Designing a minibinder against an isochorismatase-like protein

The target was an isochorismatase-like domain-containing protein from Atopobiaceae.

Target sequence: MKVLLVVDVQTNVMKRRNTEGLIEACNDIISRYTPEQVIYVVHKLPWERASKKKEFGAGLAVVSDCVFDKRESNAFSNPELLQKLQKLSVDEVEIIGIDGNYCIKETALGALENGLKTTVNTRAVVSKNEKAFGDTEQCLRDAGVNITSK

Starting binder: GKSAETELDVFEDYMEDLIEEFEDFLEKAENDPEAQEEYKELLEENPDVEEMHKKKFEQWKKLMVEKRAELKAQ

Co-folded model of the target and the binder:
Amino acid sequence: MKVLLVVDVQTNVMKRRNTEGLIEACNDIISRYTPEQVIYVVHKLPWERASKKKEFGAGLAVVSDCVFDKRESNAFSNPELLQKLQKLSVDEVEIIGIDGNYCIKETALGALENGLKTTVNTRAVVSKNEKAFGDTEQCLRDAGVNITSK
Amino acid sequence: GKSAETELDVFEDYMEDLIEEFEDFLEKAENDPEAQEEYKELLEENPDVEEMHKKKFEQWKKLMVEKRAELKAQ
């Protein structure tokens, strides 16, 4: 089974970057999956309580209630994410969201480390440092991540 | 090299985001009751958190200046 991971598409993260077109690209990609195949990841800051509710970007299609939080760049730092994927017999992930050089990069590498076939769709990836993202793409390709922009 | 400088730039961007998030949180806590409660709880656990925050980021800024100077000297 294949799932889509929508990572850190939240107001506080979007505020600090140029996210023009991101929500539209995310929603188009989300529309290619059934709701059961879509998982959201939100980032919590070190001082925030476990109960803190993070706000998704305005207009983001929220098609499932499957949301995992994290406090590190790698979403698999939350063991419940991998447990969910194993329960669904997932063997492949597509990753979109923010930031290409941080949470996207580290989550993609984390997915590979956990034996998942991994794709990053750069059409719906935003990076604060766009120049650095070229190096990140090469790093991900060298590690075995499939990069697409469809 | 250029790759090492790019990694430092990315790390600096991360630190700037974290600094700005904390400053936004403090500013929000001036007016917003929910943020005020979060801040009070944070202070109870970490009474000197603002001073620690400033000191930690100044140390990181110094470290970045040193690392960039080392790269330039290579």
């Amino acid at each position: 089974m294949k799932v889509l991971l929508v990572v850190d598409v939240q107001t506080n993260v979007m505020k600090r970057r140029n996210t023009e077109g991101l929500i539209e690209a995310c929603n188009d990609i989300i529309s290619r999956y059934t709701p059961e195949q879509v998982i959201y990841v939100v980032h919590k800051l070190p001082w925030e309580r476990a109960s803190k509710k993070k706000e998704f970007g305005a207009g983001l299609a929220v098609v499932s209630d499957c949301v995992f939080d994290k406090r590190e760049s790698n979403a698999f730092s939350n063991p419940e994410l991998l447990q969910k994927l194993q329960k669904l017999s997932v063997d492949e992930v597509e990753i979109i969201g923010i930031d290409g050089n941080y949470c996207i990069k580290e989550t993609a590498l984390g997915a590979l480390e956990n034996g998942l076939k991994t794709t990053v769709n750069t059409r719906a990836v935003v990076s604060k440092n766009e120049k650095a993202f070229g190096d990140t793409e090469q790093c991900l390709r060298d590690a075995g991540v499939n990069i697409t922009s469809k | 090299g250029k790759s090492a400088e790019t990694e430092l730039d990315v790390f600096e961007d991360y630190m700037e985001d974290l600094i700005e998030e904390f400053e936004d949180f403090l500013e929000k806590a001036e007016n917003d009751p929910e943020a005020q409660e979060e801040y009070k709880e944070l202070l109870e656990e970490n009474p000197d958190v603002e001073e620690m925050h400033k000191k930690k980021f100044e140390q990181w800024k110094k470290l970045m200046v040193e690392k960039r100077a080392e790269l330039k000297a290579q």

All structures and outcomes described here were computed by a predictive model, not measured, and real binding may differ.

The first candidate combined V10E, D17E, F22H and F25K. Binder Val10 had rested against target Asn101 and Tyr102, Asp17 had formed salt bridges with target Arg17 and Lys128, and both phenylalanines had touched target Trp47. Carrying these swaps, the binder was predicted to interact far more weakly than the starting design. It could not be placed reliably, perhaps because three hydrophobic contact residues had become polar or charged.

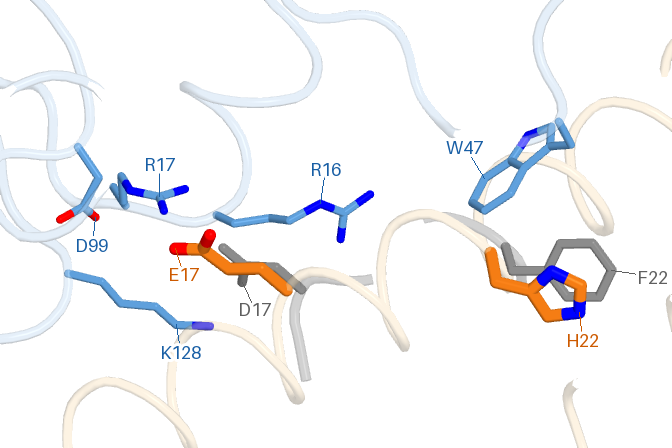
D17E and F22H overlaid on the earlier pose near target Arg17, Trp47 and Lys128, with old side chains gray, new ones orange and target residues blue. Dashes in these pictures mark polar contacts in a single prediction; the discussion ignores those that don't recur across predictions.

Next came K2I, D9A, E16Q and E41P. Of the old residues, only Glu41 had held a firm contact, a salt bridge to target Arg49. The swaps yielded a binder modelled as about equivalent to the start and were not kept. Ile2 reached target Lys105 and Cys139, possibly offsetting the loss of that bridge.

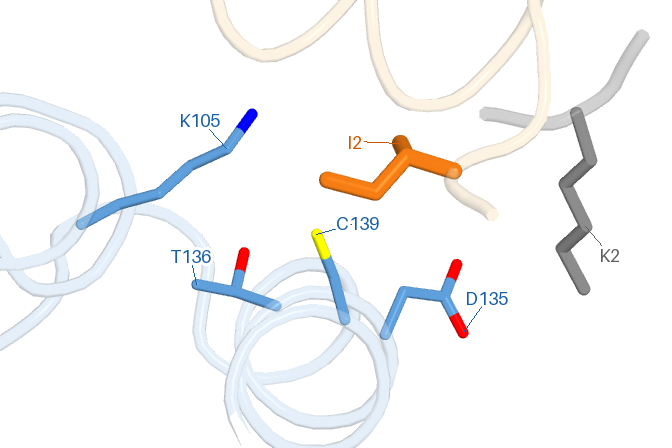
K2I near target Lys105 and Cys139, with the old binder overlaid on the new pose.

E21Q and E38M replaced glutamates that had paired with target Arg16 and Lys52, respectively. Predicted association was disfavored relative to the start. Gln21 kept a hydrogen bond to target Asn12, but neither neutral replacement could form a salt bridge, suggesting that charge mattered along this basic surface.

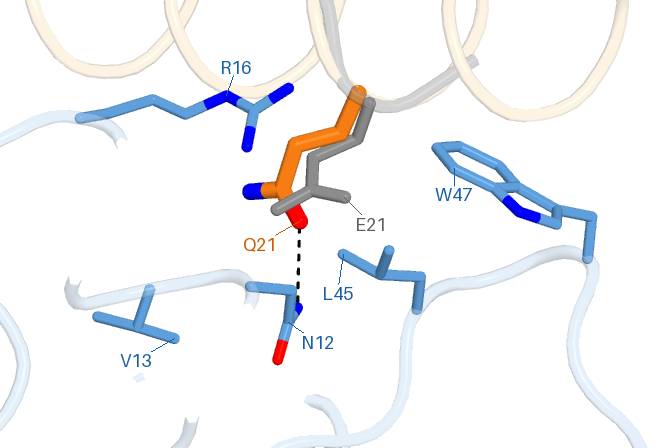
E21Q among target Asn12, Arg16, Leu45 and Trp47.

D13W, L18R, F25Q and E41D altered residues that had contacted target Lys128, Pro46, Trp47 and Arg49. When they were introduced, computed binding was greatly weakened. No dependable arrangement emerged, and polar residues at binder positions 18 and 25 may have been poor partners for the target's proline and tryptophan rings.

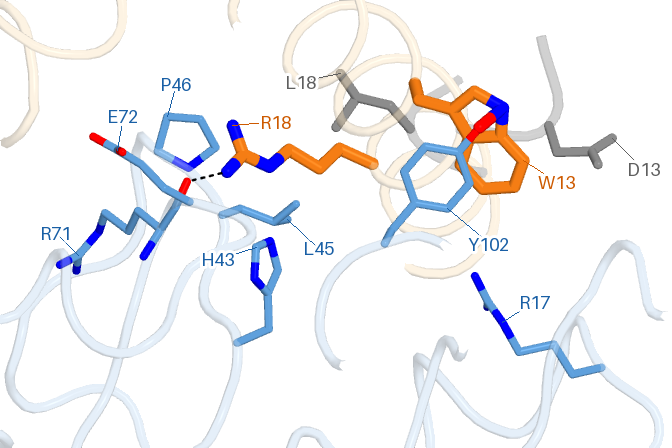
L18R and D13W with target Arg17, Leu45, Pro46 and Tyr102.

The next candidate carried K2M, V10I, Y14R and L18Y. In the binder, Lys2 had lacked a stable partner, Val10 and Tyr14 had touched target Tyr102, and Leu18 had lain against target Pro46 and Trp47. The predicted interaction was stronger, making this the best design so far. Met2 now met target Asp135 and Thr136, Ile10 extended to target Ala132, and Tyr18 kept the leucine's partners. Arg14 made a hydrogen bond to target Ser73 and a backbone hydrogen bond with target Tyr102. Broader packing and new polar contacts probably contributed, though no swap was tested alone.

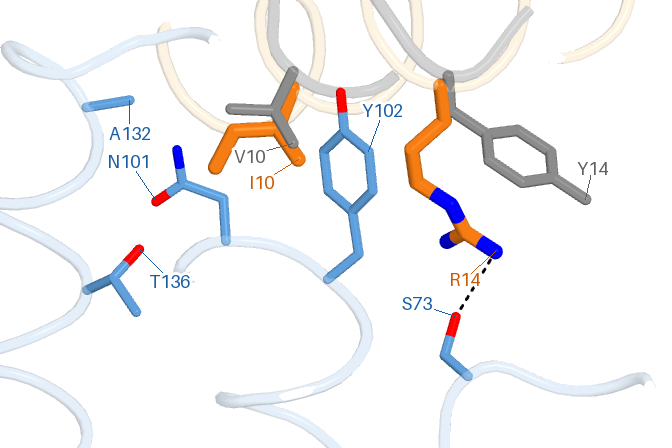
V10I and Y14R beside target Ser73, Asn101, Tyr102 and Ala132.

L42W and H53R were applied to this new design, in which Leu42 had touched target Trp47 and His53 had made no lasting contact. They yielded a binder predicted to be looser. Trp42 still met the target tryptophan, but binder Tyr18 lost target Pro46, so the larger ring may have disturbed nearby packing.

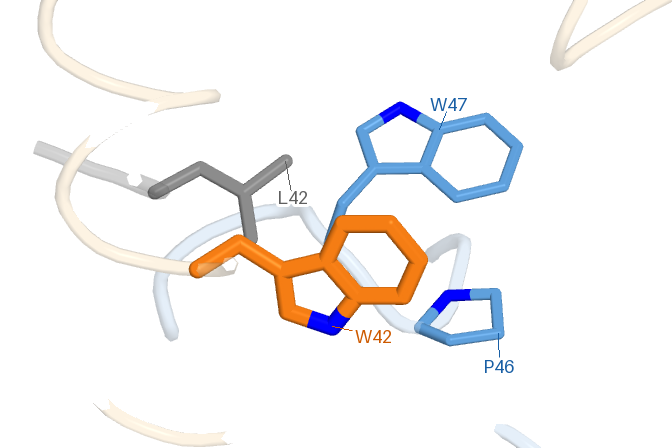
L42W beside target Pro46 and Trp47.

E20D, E21D, D24E and K40E changed three acidic partners of target Arg16 and a lysine outside the interface. Modelled association was on par with the best design so far, which was retained. Asp21 and Glu24 still paired with that arginine, while Asp20 only grazed it. Preserving charge apparently made the changes in length tolerable.

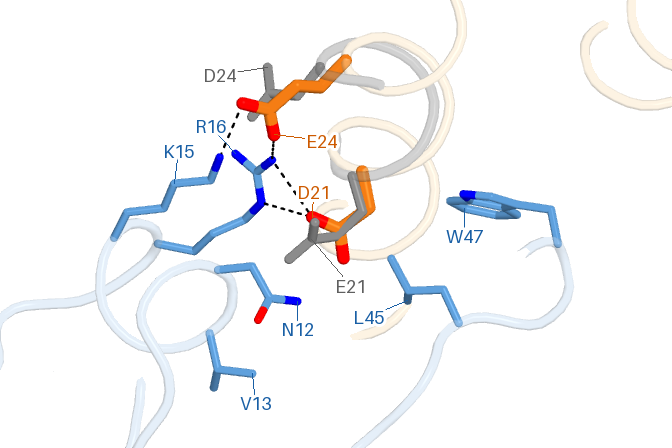
E21D and D24E near target Asn12, Lys15, Arg16 and Trp47.

E16I, Y18F, E21R and L42M followed. Binder Glu16 had only brushed target Lys128; the other three had touched target Trp47, with Glu21 also bonding to target Asn12 and Arg16. With these swaps, predicted binding was sharply weakened. Arg21 lost both bonds and sat near target Arg17, making charge repulsion a plausible cause.

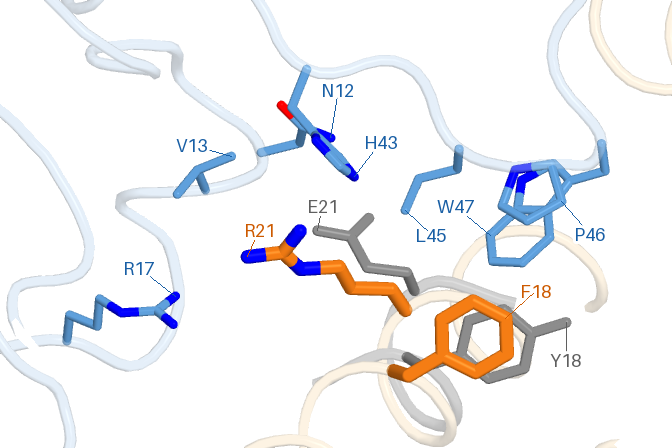
E21R and Y18F among target Val13, Arg17, Pro46 and Trp47.

R14Q and F22Y replaced the arginine bonded to target Ser73 and Tyr102 and a phenylalanine against target Trp47. Carrying both, the binder formed a stronger computed interaction and became the best design so far. Gln14 kept only the tyrosine contacts, and Tyr22 still lay against the tryptophan. These contacts did not explain the gain.

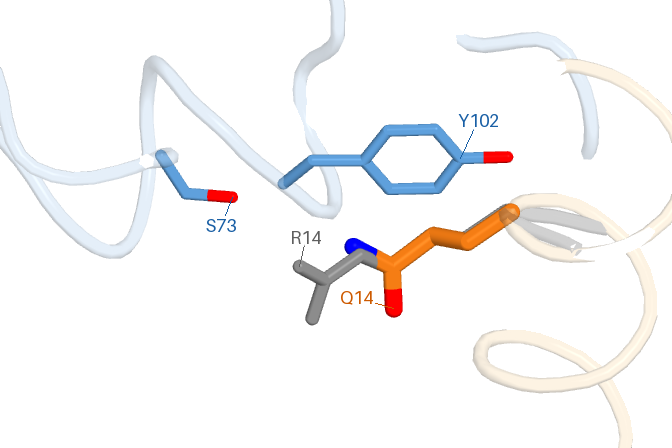
R14Q beside target Ser73 and Tyr102.

D13L, Q14T, E21L and F25I came next. The first two positions had touched target Tyr102 and the others target Trp47. The swaps yielded a far looser binder in the prediction, with no trustworthy placement. Leucine could not reproduce the polar bonds of binder Glu21, one possible cause among several.

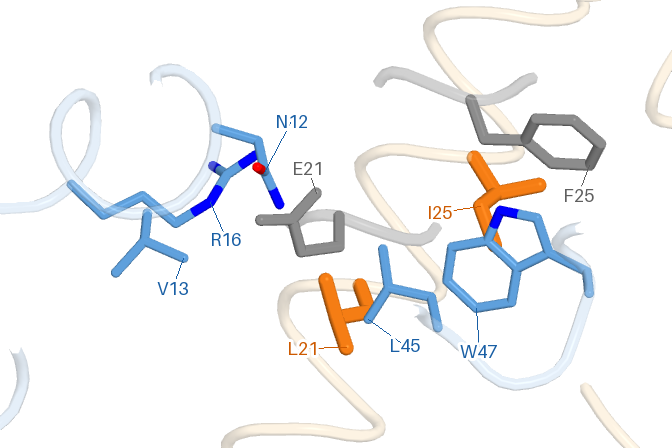
E21L and F25I overlaid on the earlier pose near target Asn12, Arg16 and Trp47.

M2N, T6K, Q14Y and E20W changed two partners of target Asp135, one of target Tyr102 and one of target Arg16. Association was predicted to be disfavored relative to the best design so far. Lys6 gained a salt bridge to the aspartate, but Asn2 disengaged, Tyr14 lacked the backbone hydrogen bond, and binder positions 20 and 24 lost their salt bridges. The losses presumably outweighed the gains.

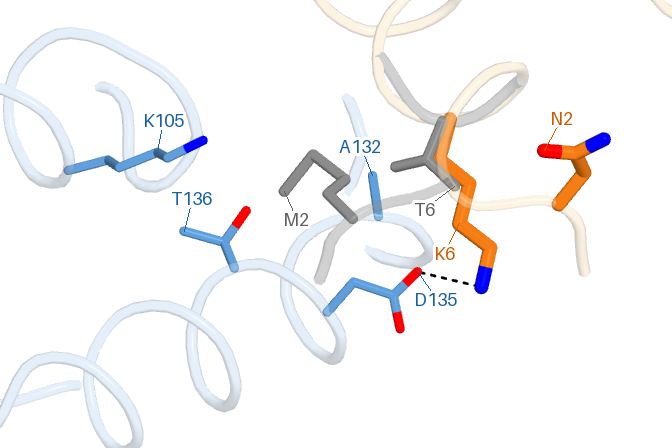
T6K and M2N near target Ala132, Asp135 and Thr136.

Another candidate combined E16D, E21A, Y22F and E34K. Binder Glu16 and Glu21 had paired with target Lys128 and Arg16, respectively, Tyr22 had touched target Trp47, and Glu34 had skimmed target Lys52. When the swaps were introduced, modelled binding was weakened. Ala21 reached only the tryptophan, and the loss of both salt bridges was a likely contributor.

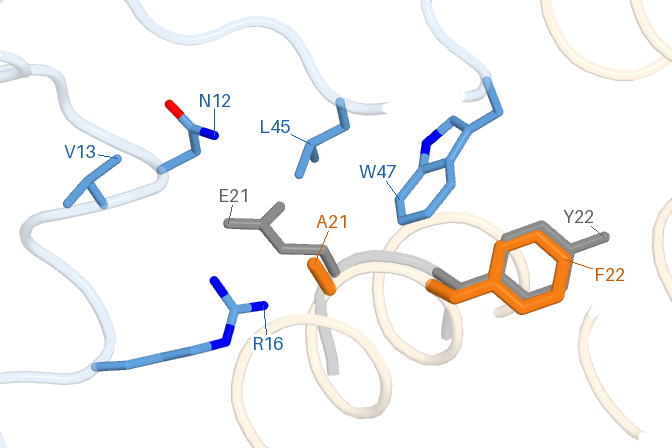
E21A and Y22F with target Asn12, Arg16, Leu45 and Trp47.

Q14N, Y18F, F25E and E38K affected contacts with target Tyr102, Pro46, Trp47 and Lys52. Carrying them, the binder was expected to interact far more weakly than the best design so far. Its position was uncertain, but Glu25 would have brought charge to a hydrophobic patch, and Lys38 might have repelled the target lysine.

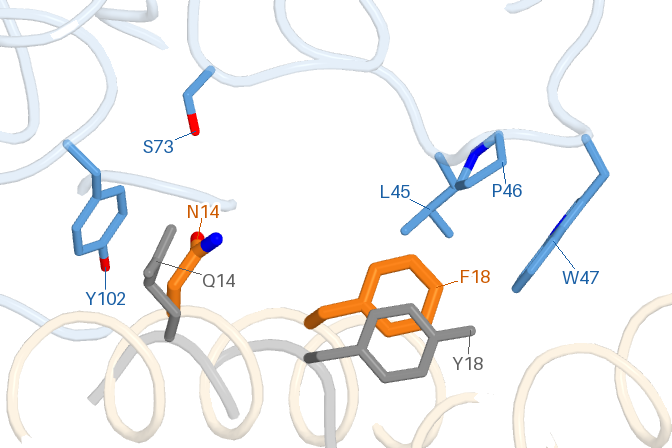
Y18F and Q14N near target Pro46, Trp47 and Tyr102.

I10E, D17E, Y18Q and E21D ran along the binder's first helix, where the old residues' partners had included target Ala132, Arg17, Pro46 and Asn12, respectively. They yielded a much looser predicted binder. Glu10 retained only target Tyr102, and Gln18 scarcely reached target Trp47. Since Glu17 and Asp21 kept their salt bridges, lost packing seemed the likelier explanation.

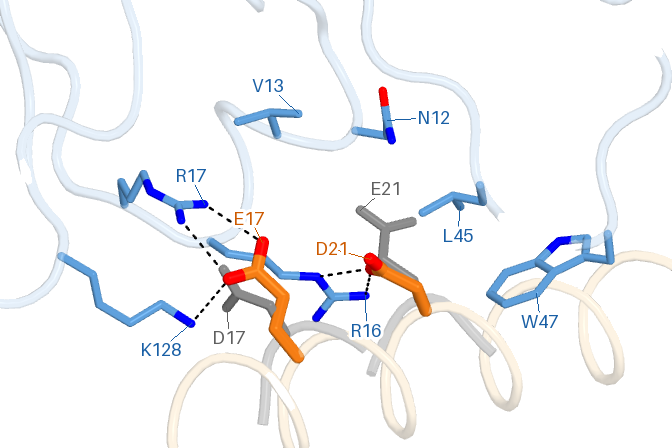
E21D and D17E among target Asn12, Arg16, Arg17 and Lys128.

Q14R, E20D, K40E and M64I were then combined. Binder Gln14 had bonded to target Tyr102 and Glu20 to target Arg16, while the other two had no regular partners. Computed association was favored, and this became the best design so far. Arg14 regained the hydrogen bond to target Ser73, whereas Asp20 gave up its salt bridge. The restored bond may have helped, which would point to Tyr22 as the source of the earlier gain with R14Q and F22Y, but neither effect was isolated.

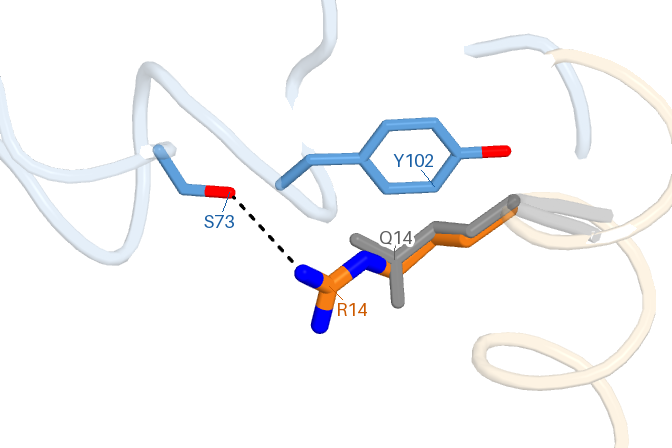
Q14R beside target Ser73 and Tyr102.

D9L, R14W, Y18V and F25L replaced a marginal neighbor of target Asn129, the restored arginine, and two rings against target Trp47. With these swaps, predicted binding was greatly weakened. Trp14 lacked the arginine's hydrogen bonds, Val18 lost target Pro46, and Leu25 hardly reached the target tryptophan. The smaller side chains probably covered that loop poorly.

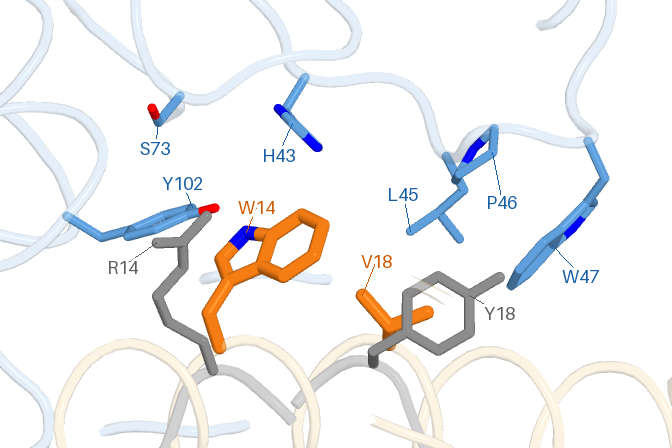
R14W and Y18V with target Pro46, Trp47, Ser73 and Tyr102.

T6A, D17E, Y22A and F25I altered residues that had supplied a hydrogen bond to target Asp135, salt bridges to target Arg17 and Lys128, and aromatic packing around target Trp47. Carrying them, the binder formed a far weaker modelled interaction. No convincing placement was found, possibly because two rings had been removed together.

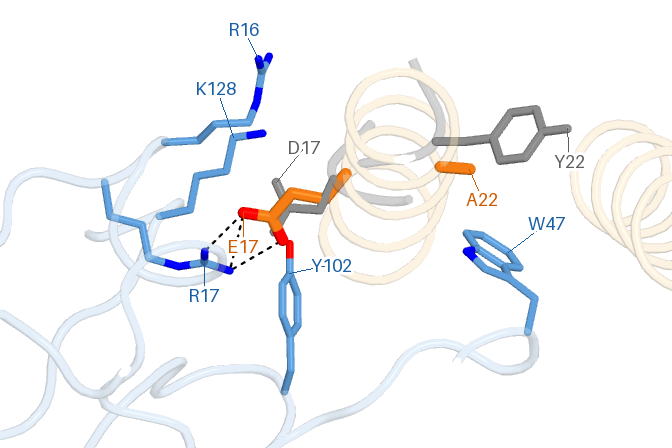
D17E and Y22A near target Arg17, Trp47 and Lys128.

T6N and D13L replaced residues hydrogen-bonded to target Asp135 and Asn129, respectively. They yielded a binder predicted to be roughly equivalent to the best design so far and were not kept. Asn6 preserved its hydrogen bond, while Leu13 lay against target Lys128 and Asn129, perhaps compensating for the bond it could not make.

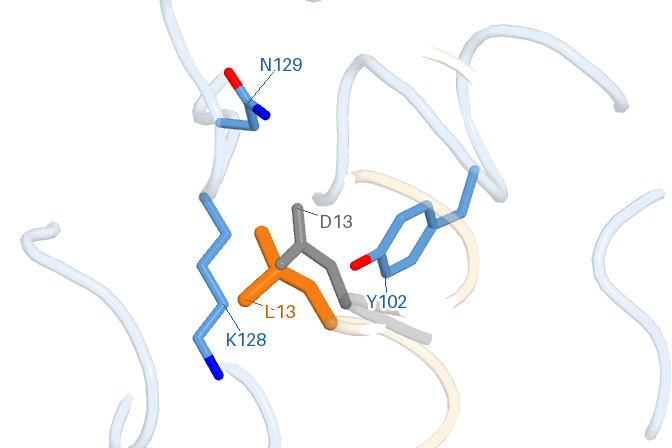
D13L beside target Tyr102, Lys128 and Asn129.

The best design overall carried K2M, V10I, Y14R, L18Y, E20D, F22Y, K40E and M64I. It was predicted to bind far better than the start, with a confidently modelled interface.

Final binder: GMSAETELDIFEDRMEDYIDEYEDFLEKAENDPEAQEEYEELLEENPDVEEMHKKKFEQWKKLIVEKRAELKAQ

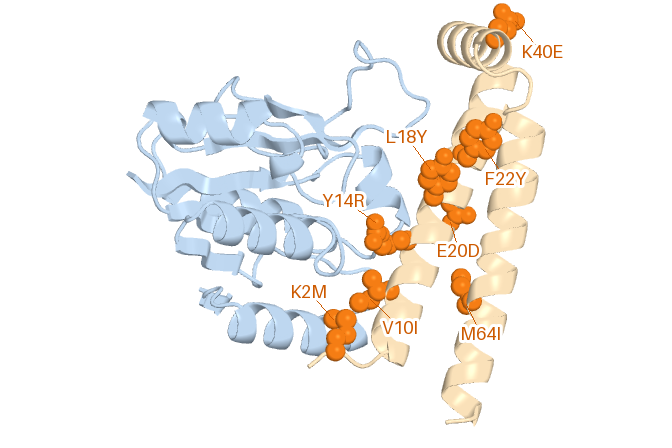
The final complex, with the target pale blue, the binder pale orange and side chains that differ from the start as orange spheres.

The predictions favored a binder whose first helix carried most of the interface. Aromatic residues at binder positions 18, 22 and 25, supported by Leu42, suited the loop around target Trp47. Every candidate that replaced binder Phe25 fared far worse, although each carried other swaps too. Toward the binder's amino terminus, the favored combination was hydrophobic Met2 and Ile10, a small hydrogen-bonding residue at position 6 for target Asp135, and arginine or glutamine at position 14 for a backbone hydrogen bond with target Tyr102.

The predictions also favored acids opposite the target's basic residues: binder Asp17 for target Arg17 and Lys128, binder Glu21 and Asp24 for target Arg16, and binder Glu38 for target Lys52. Position 21 tolerated aspartate in one combination, but every candidate that removed its negative charge lost ground. Binder positions 13 and 41 appeared more forgiving. The changes to avoid, as inferred from these grouped swaps, were stripping away the aromatic rings around target Trp47, placing glutamate at binder position 10, and neutralizing or reversing the binder's acids at positions 21 and 38.